The target is a glutaredoxin domain-containing protein from Alteromonadales. Glutaredoxins are small redox proteins that typically exchange disulfides through a pair of nearby cysteines.

Target sequence: MDNQNSWAHKIKEVISYGLIVTVGLAMGYGVKYGIEKYNEEPAFIQTNTQAHFENTNNKVVIYTTQWCPYCKKAKKFLTEKNIAFTERDIELGDKTIDDLFASINSPGVPKIVIGNVIINGFNTQLITKNLNDQTLL

Starting nanobody sequence: QVQLVETGGGLVQPGGSLRLSCTASGFTSDNSYMYWVRQAPGKGLEWLSGIELENGPTSYARSVKGRFTISRDNAKNTLYLQMNSLQPDDTAVYFCVKSRPSNGRVSLKRYWGQGTQVTVSS

Here is the predicted structure of the unmutated complex.
């Protein structure tokens, strides 16, 4: 009697603990996934970009870091299309660059500014479209 | 929480070789950009080499191209840096860094290891 109840109690506790841990892990992963989706940024932003062009005659501005592989790809893409651009390295400690990059209010590099559009990342279709819209191709 | 641990540093003579390893643990479900940086005494951080994917595109700073080789093994969650023809000015703390790529960009949020000392001296 006591041994049978003891074994049944132990099995029930193991199953109950396992269910609690499983639900907790599932809920934790679900919250993490939901936060990531909520924080996902758009591929581009249409906004007033005048400040980004105030100290350059180039029609394209790119915000970069030296370690960013997509920044390297974006510069190569623009260079191969003979597009002059202004590079702003956000890790130089330049106050003006820091303020301009912060004003985008969107994390990550590269940021590519063409006309009234800020492109989030290296996207050849969006870059090409906006270059064409500005009659640069 | 992602944790990165570097190993393989140490003292080596000029012309010698070392292989650094960086093992990642924690939630690593996404493809990531991983890279090596170093900090020499009294100097800032220098990016050395990066790799996007296992067997994917690699890139190198001019200062190490041809001497250093980056690789990764995603099954082991490990990044490697093979360093050959080491010179005294390669003396630095070497850091492994991980960033999450998304939609043709990389996050400025980065995960750093503690660093491993490499000393090249006679």
């Amino acid at each position: 009697m006591d041994n049978q109840n003891s074994w049944a109690h132990k099995i029930k506790e193991v199953i109950s603990y396992g269910l609690i841990v499983t639900v907790g892990l599932a809920m934790g992963y679900g919250v993490k996934y939901g936060i990531e989706k909520y924080n996902e940024e758009p591929a581009f932003i249409q906004t007033n970009t005048q400040a980004h062009f105030e100290n350059t005659n180039n029609k394209v501005v790119i915000y970069t870091t030296q370690w960013c592989p997509y920044c390297k790809k974006a510069k190569k893409f623009l260079t191969e299309k003979n597009i002059a651009f202004t590079e702003r390295d956000i890790e130089l400690g330049d106050k003006t660059i820091d303020d301009l990059f912060a004003s985008i209010n969107s994390p990550g590099v590269p940021k590519i500014v063409i006309g009234n559009v800020i492109i989030n990342g290296f996207n050849t279709q969006l870059i090409t479209k906006n270059l064409n819209d500005q009659t640069l191709l | 929480q992602v944790q990165l641990v570097e190993t393989g540093g140490g003292l080596v003579q000029p012309g010698g070789s070392l292989r650094l390893s960086c093992t990642a643990s924690g939630f690593t479900s996404d493809n990531s950009y991983m890279y090596w940086v170093r900090q020499a005494p009294g100097k800032g951080l220098e990016w050395l080499s990066g790799i996007e994917l296992e067997n994917g595109p690699t890139s190198y700073a001019r200062s190490v191209k041809g001497r250093f080789t980056i690789s990764r093994d995603n099954a082991k969650n490990t990044l490697y840096l093979q360093m050959n023809s080491l010179q005294p000015d390669d003396t630095a703390v070497y850091f492994c860094v991980k960033s999450r790529p998304s939609n043709g960009r990389v996050s400025l949020k980065r995960y750093w290891g503690q660093g491993t000392q490499v000393t090249v001296s006679s």

The site surrounds the target's C68-P69-Y70-C71 motif and includes the neighboring W67 and loops bearing E41, E91, V109 and F122. The nanobody meets it mainly through CDR3, with further contacts from CDR1, CDR2 and its framework residue W47. Numbering runs sequentially along each chain and follows no antibody scheme.

Every structure and effect here is computed, with nothing measured in a lab. Each variant is built on and compared with the parent, meaning the best design so far.

## Variant 1: G104K

In CDR3, G104 makes a backbone-to-backbone hydrogen bond with target F122. Lysine here is predicted to be harmful. The variant has no reliable pose, so the cause is uncertain, but the loop may need glycine's small size or backbone freedom.

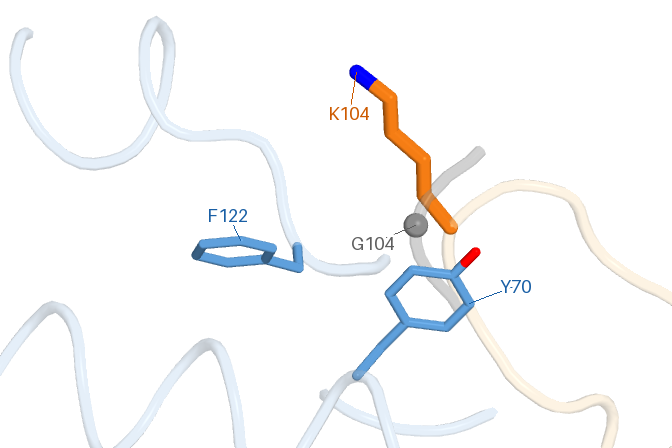
G104K beside target Y70 and F122, with the old side chain gray, the new one orange and target residues blue. Only one of the repeated predictions is pictured each time, with dashes for its possible hydrogen bonds; some don't hold up in repeat predictions, and the text doesn't count them.

## Variant 2: Y35V/V106L/R110I

Binder Y35 and R110 both touch target W67, and R110 forms a salt bridge with target E91. Binder V106 lies against target W67 through Y70, its backbone hydrogen-bonded to that of target V109. The variant ranks worse. It cannot be placed with confidence, though lost charge pairing and a poorer fit around W67 are plausible causes.

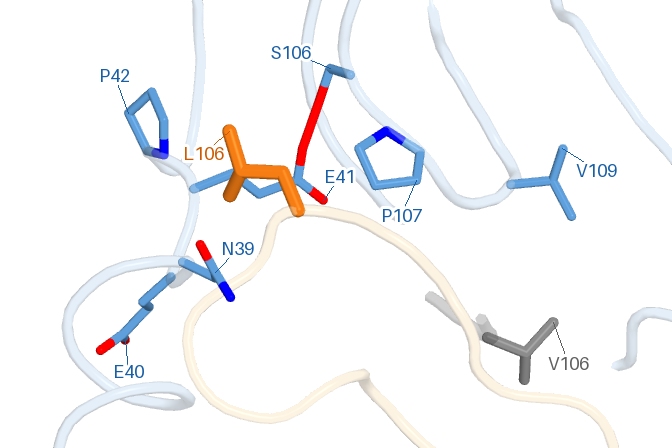
V106L laid onto the parent's pose, near target E40, E41, P107 and V109.

## Variant 3: F27N/V106L/L108N

F27 in CDR1 has no steady target contact, V106 covers the cysteine motif, and binder L108 nestles among target W67, I90, F101 and V109. Together the edits are expected to reduce affinity. No dependable pose emerges. Polar asparagine would seem ill suited to leucine's greasy surroundings, but any of the edits could be responsible.

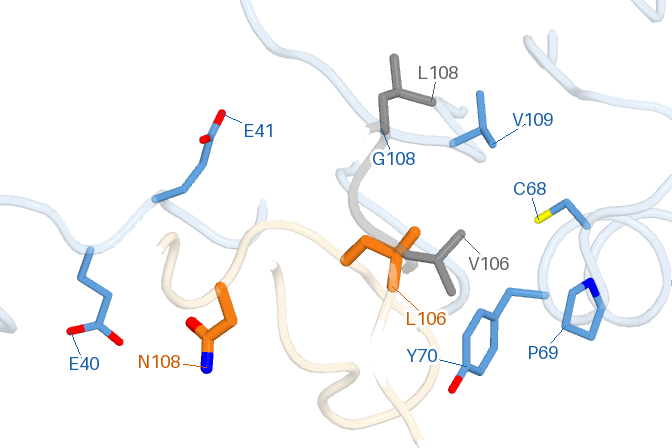
V106L and L108N, with target E41, C68, P69, Y70 and V109.

## Variant 4: S99A

S99, early in CDR3, only grazes target W67. Removing its hydroxyl is predicted to boost binding greatly, and this variant becomes the parent. Alanine also just grazes W67, while S59 in CDR2 gains contact with target K72. These contacts hardly explain so large an effect; perhaps alanine helps CDR3 settle into its binding shape.

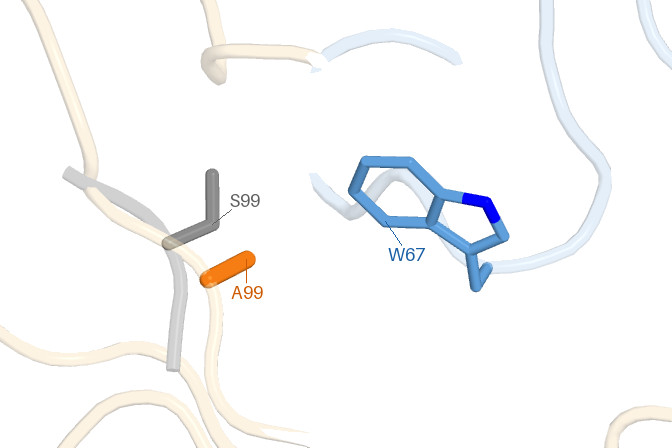
S99A next to target W67.

## Variant 5: R105P

R105 in CDR3 rests against target E41 and forms a salt bridge with it. With proline, the design ranks far worse. Its placement is uncertain, but proline removes the positive charge and restricts the backbone, and either could unsettle the loop.

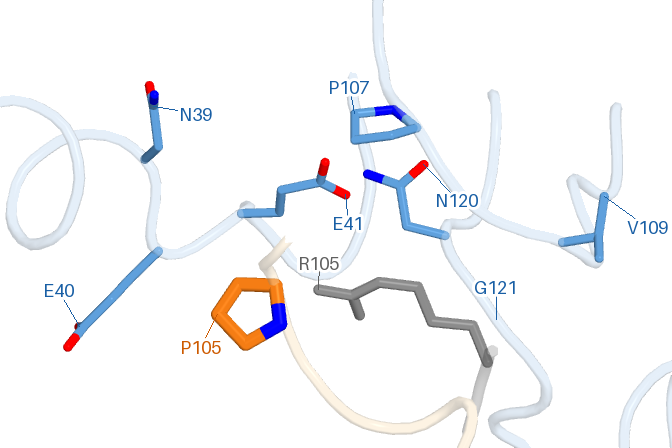
R105P laid onto the parent's pose, near target E40, E41, V109 and N120.

## Variant 6: Y33F/S59G

Y33 in CDR1 touches target W67 and P69 and hydrogen-bonds to the W67 backbone, while binder S59 touches target K72. This variant is expected to be a much weaker binder, and it yields no trustworthy pose. Phenylalanine lacks the hydroxyl for that bond, and glycine may loosen CDR2; the two effects cannot be separated.

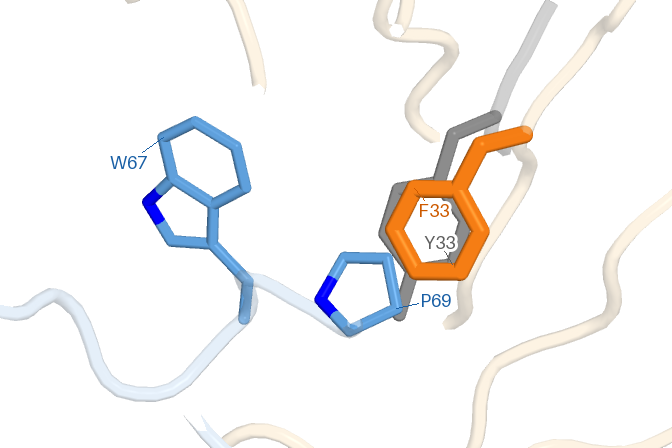
Y33F with target W67 and P69.

## Variant 7: A99M

The parent's A99 makes only glancing contact with target W67. Methionine is predicted to be very harmful. No convincing complex is modelled, but alanine outranking both serine and methionine suggests a tight space that favors a small nonpolar group.

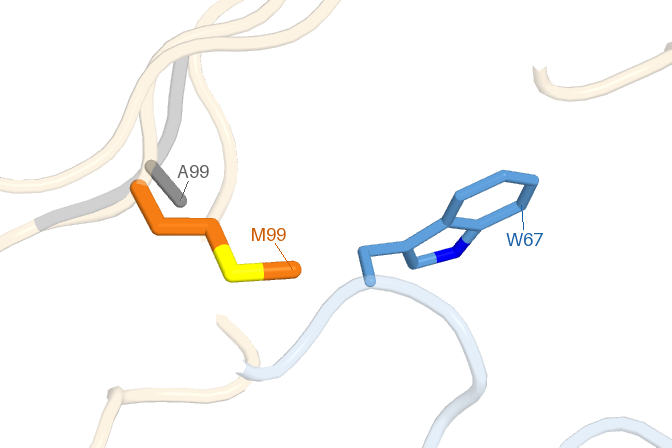
A99M next to target W67.

## Variant 8: Y33H/Y35R/E52S

Binder Y33 and Y35 both lean on target W67, while E52 in CDR2 touches target P69 and pairs with target K73. The combination ranks far worse. With the pose unresolved, one reasonable guess is that more polar side chains replace the tyrosines' broad aromatic surfaces poorly.

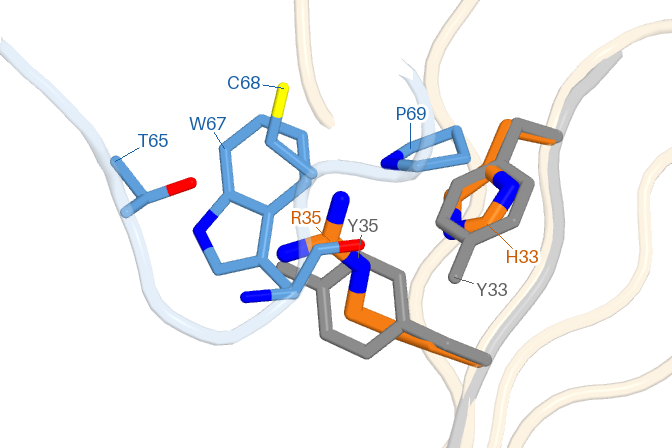
Y33H and Y35R laid onto the parent's pose, by target T65, W67, C68 and P69.

## Variant 9: R105Y/V106P

Binder R105 pairs with target E41, and V106 contacts target W67, C68 and Y70 while bonding to the V109 backbone. These edits are predicted to diminish binding sharply. There is no reliable pose to inspect. Tyrosine cannot form the salt bridge and proline has no backbone NH to donate, so both may contribute.

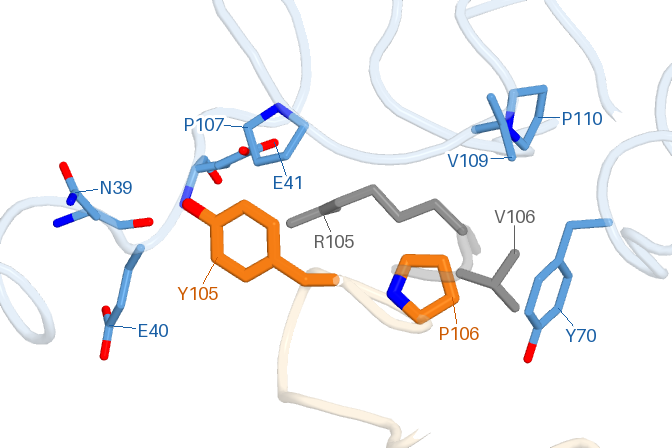
R105Y and V106P laid onto the parent's pose, near target E41, Y70 and V109.

## Variant 10: D30S/V106I

D30 in CDR1 makes no lasting target contact, whereas V106 sits on target W67, C68 and Y70. The pair is expected to enhance affinity and is carried forward. S30 likewise has no steady contact. I106 keeps the backbone bond to target V109 and touches P69 in place of Y70. Isoleucine probably fits because it is beta-branched like valine, although the gain could come from either edit.

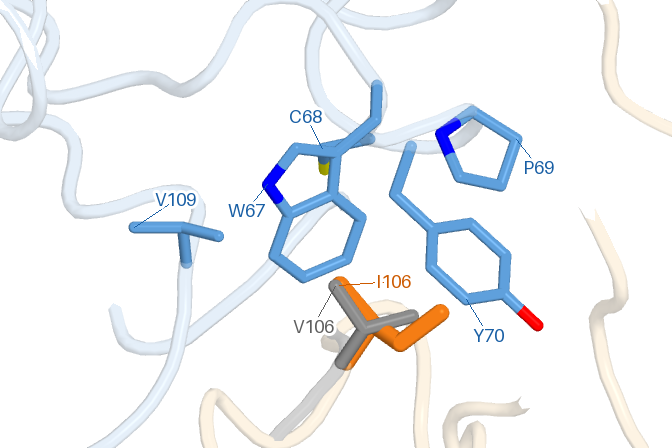
V106I among target W67, C68, P69, Y70 and V109.

## Variant 11: P101A

P101 in CDR3 rests on target Y70. Alanine is predicted to be harmless, ranking about the same, so the parent stays. A101 scarcely reaches Y70, while binder I106 picks up Y70 and loses target C68. Either the proline contact matters little or this shift compensates.

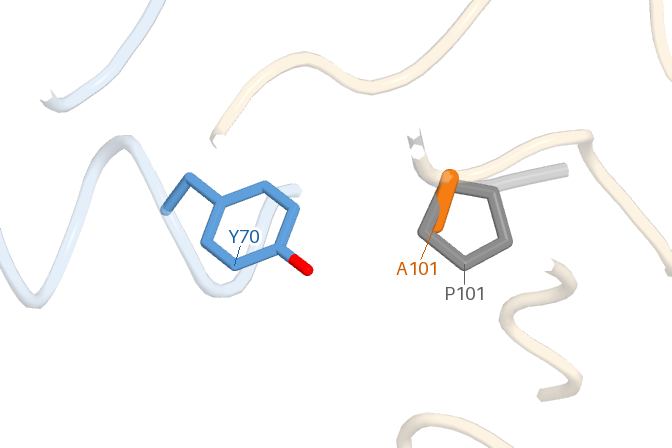
P101A beside target Y70.

## Variant 12: E52I/P101A/I106V

Binder E52 touches target P69 and pairs with K73, binder P101 touches target Y70, and binder I106 covers target W67 through P69. The variant ranks better and becomes the parent.

I52 gives up the salt bridge but lies against both P69 and Y70, while A101 only brushes Y70. V106 spans W67 through Y70, and binder R105 gains a hydrogen bond to the backbone of target N120. A hydrophobic residue at 52 plausibly suits the proline and tyrosine rings, but no variant tests E52I alone.

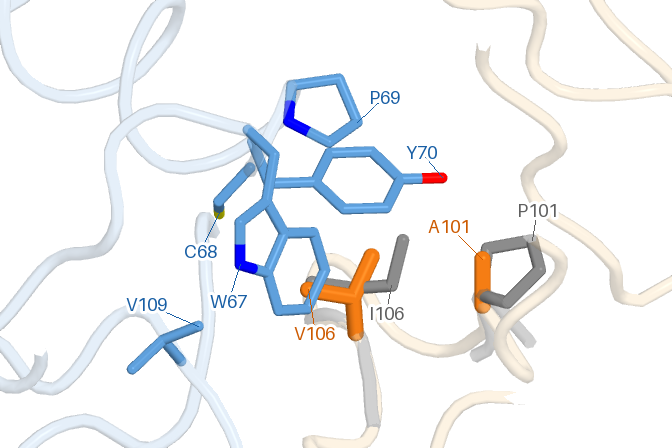
I106V and P101A with target W67, C68, P69, Y70 and V109.

## Variant 13: V106P

Binder V106 spans target W67 through Y70 and bonds to the V109 backbone. Proline alone is expected to reduce affinity severely. The binder can no longer be placed confidently, consistent with the loop needing a backbone NH here, or a shape that proline forbids.

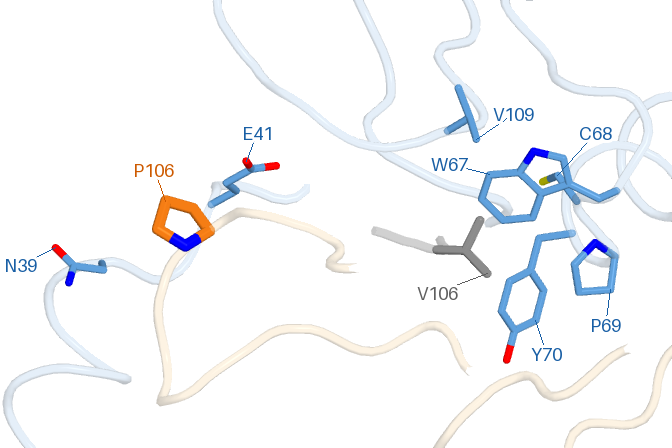
V106P laid onto the parent's pose, near target W67, C68, P69, Y70 and V109.

## Variant 14: I52M/G104T/R105L

Binder I52 touches target P69 and Y70, G104 bonds to target F122, and R105 engages target E41 and N120. This combination ranks far worse.

M52 retains only Y70. T104 keeps the backbone bond and adds packing against target G121 and F122, while L105 touches target G108, V109, N120 and G121. Binder S102 and N103 gain backbone hydrogen bonds to target Y70, and V106 loses target C68. The new contacts may fail to repay the loss of arginine's polar interactions or glycine's flexibility.

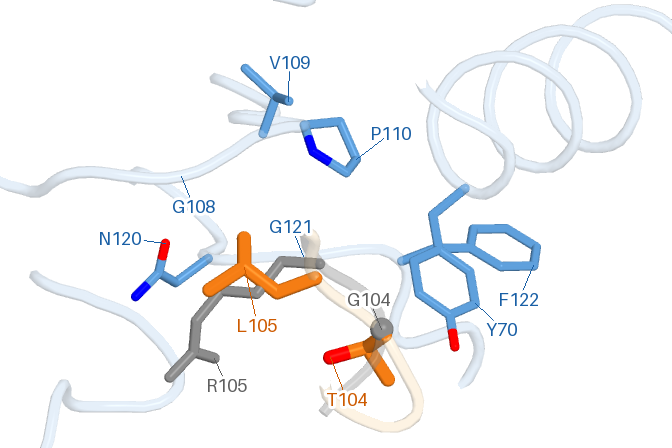
G104T and R105L with target Y70, V109, N120, G121 and F122.

## Variant 15: A101M/G104M/V106I

In CDR3, A101 brushes target Y70, G104 bonds to target F122, and V106 covers the cysteine motif. Enlarging all three is predicted to be very harmful. Both methionines reach Y70, and M104 also touches F122. However, I106 lacks the contact with target C68, and binder R105 trades its hold on target N120 for contact with G108. The added bulk may displace the loop.

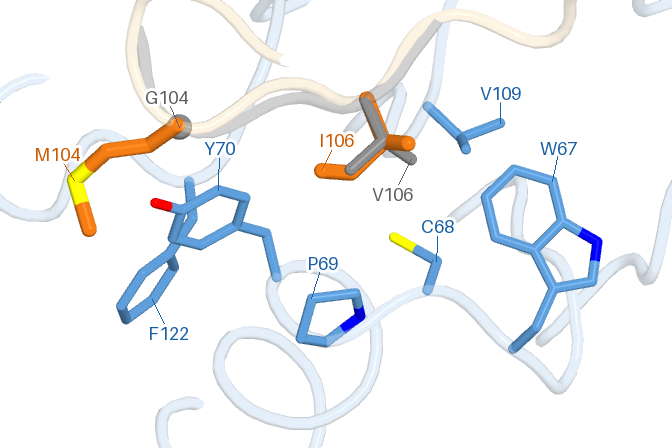
G104M and V106I with target W67, C68, P69, Y70, V109 and F122.

## Variant 16: A101I/R105Y/V106Y

Binder A101 lies at the edge of target Y70, R105 holds target E41 and N120, and V106 fits against target W67 through Y70. The result is expected to be a far weaker binder. No pose is dependable, though crowding at 106 and the missing charge at 105 are likely suspects.

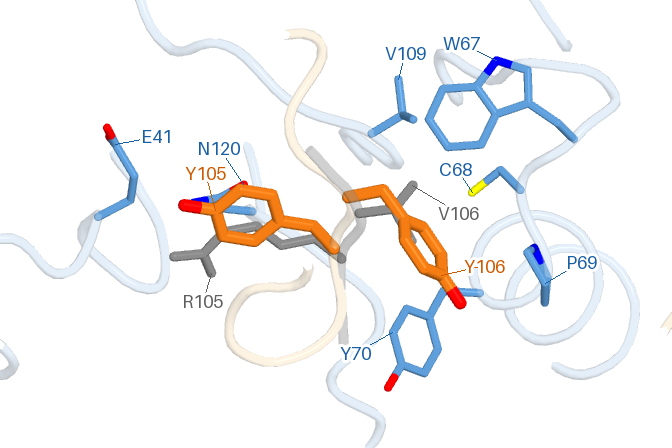
R105Y and V106Y near target E41, W67, Y70, V109 and N120.

## Variant 17: Y35W/R110L

Binder Y35 and R110 both contact target W67, with R110 also pairing with target E91. The edits are predicted to diminish binding. Both new residues still touch W67, but the salt bridge disappears, binder W47 loses target K72, and V106 loses target C68. The missing charge or a shift forced by the larger tryptophan could be responsible.

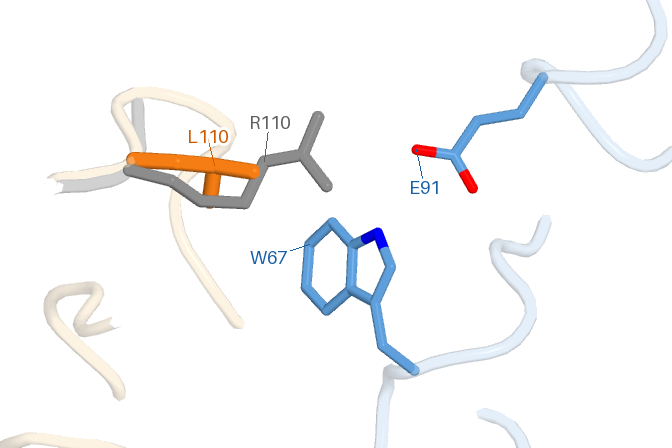
R110L with target W67 and E91.

## Variant 18: G104Y

Binder G104 meets target F122 through a backbone hydrogen bond. Tyrosine ranks worse. It preserves that bond and adds packing against target Y70 and F122, so the contacts do not explain the decline. As with lysine, a side chain here may strain the loop.

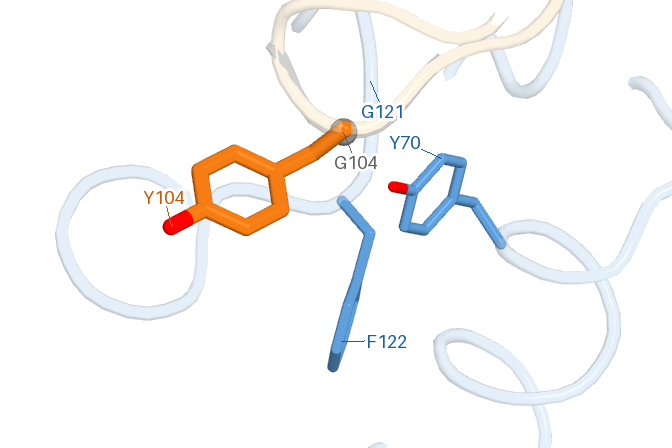
G104Y beside target Y70, G121 and F122.

## The best design and what the target wants

Variant 12 is the best overall and ranks far better than the start. It carries D30S/E52I/S99A/P101A, with position 106 back at valine, and its interface is predicted with confidence.

Final sequence: QVQLVETGGGLVQPGGSLRLSCTASGFTSSNSYMYWVRQAPGKGLEWLSGIILENGPTSYARSVKGRFTISRDNAKNTLYLQMNSLQPDDTAVYFCVKARASNGRVSLKRYWGQGTQVTVSS

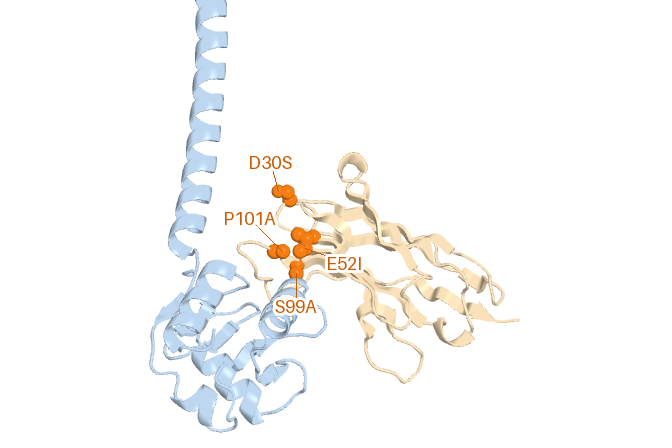
The final complex, with the target pale blue, the binder pale orange and side chains that differ from the start as orange spheres.

The predictions favor a binder that surrounds target W67 and the cysteine motif with aromatic and aliphatic groups. Binder Y33, Y35, W47 and L108 gather around W67, with Y33 also bonding to its backbone, while I52 and T58 meet target P69. At binder position 106, valine or isoleucine covers the motif and keeps the backbone bond to target V109. Around this core, the favored design pairs R105 with target E41 and R110 with target E91, although the evidence for R110 comes only from combined edits.

The predictions also favor small residues within CDR3: alanine at 99, the clearest single gain, and glycine at 104. Position 101 accepts proline or alanine. They disfavor proline at 105 or 106, bulk at 99 or 104, and combinations that remove the CDR1 tyrosines or either arginine. Extra contacts alone are a poor guide, since several variants add them and still rank worse.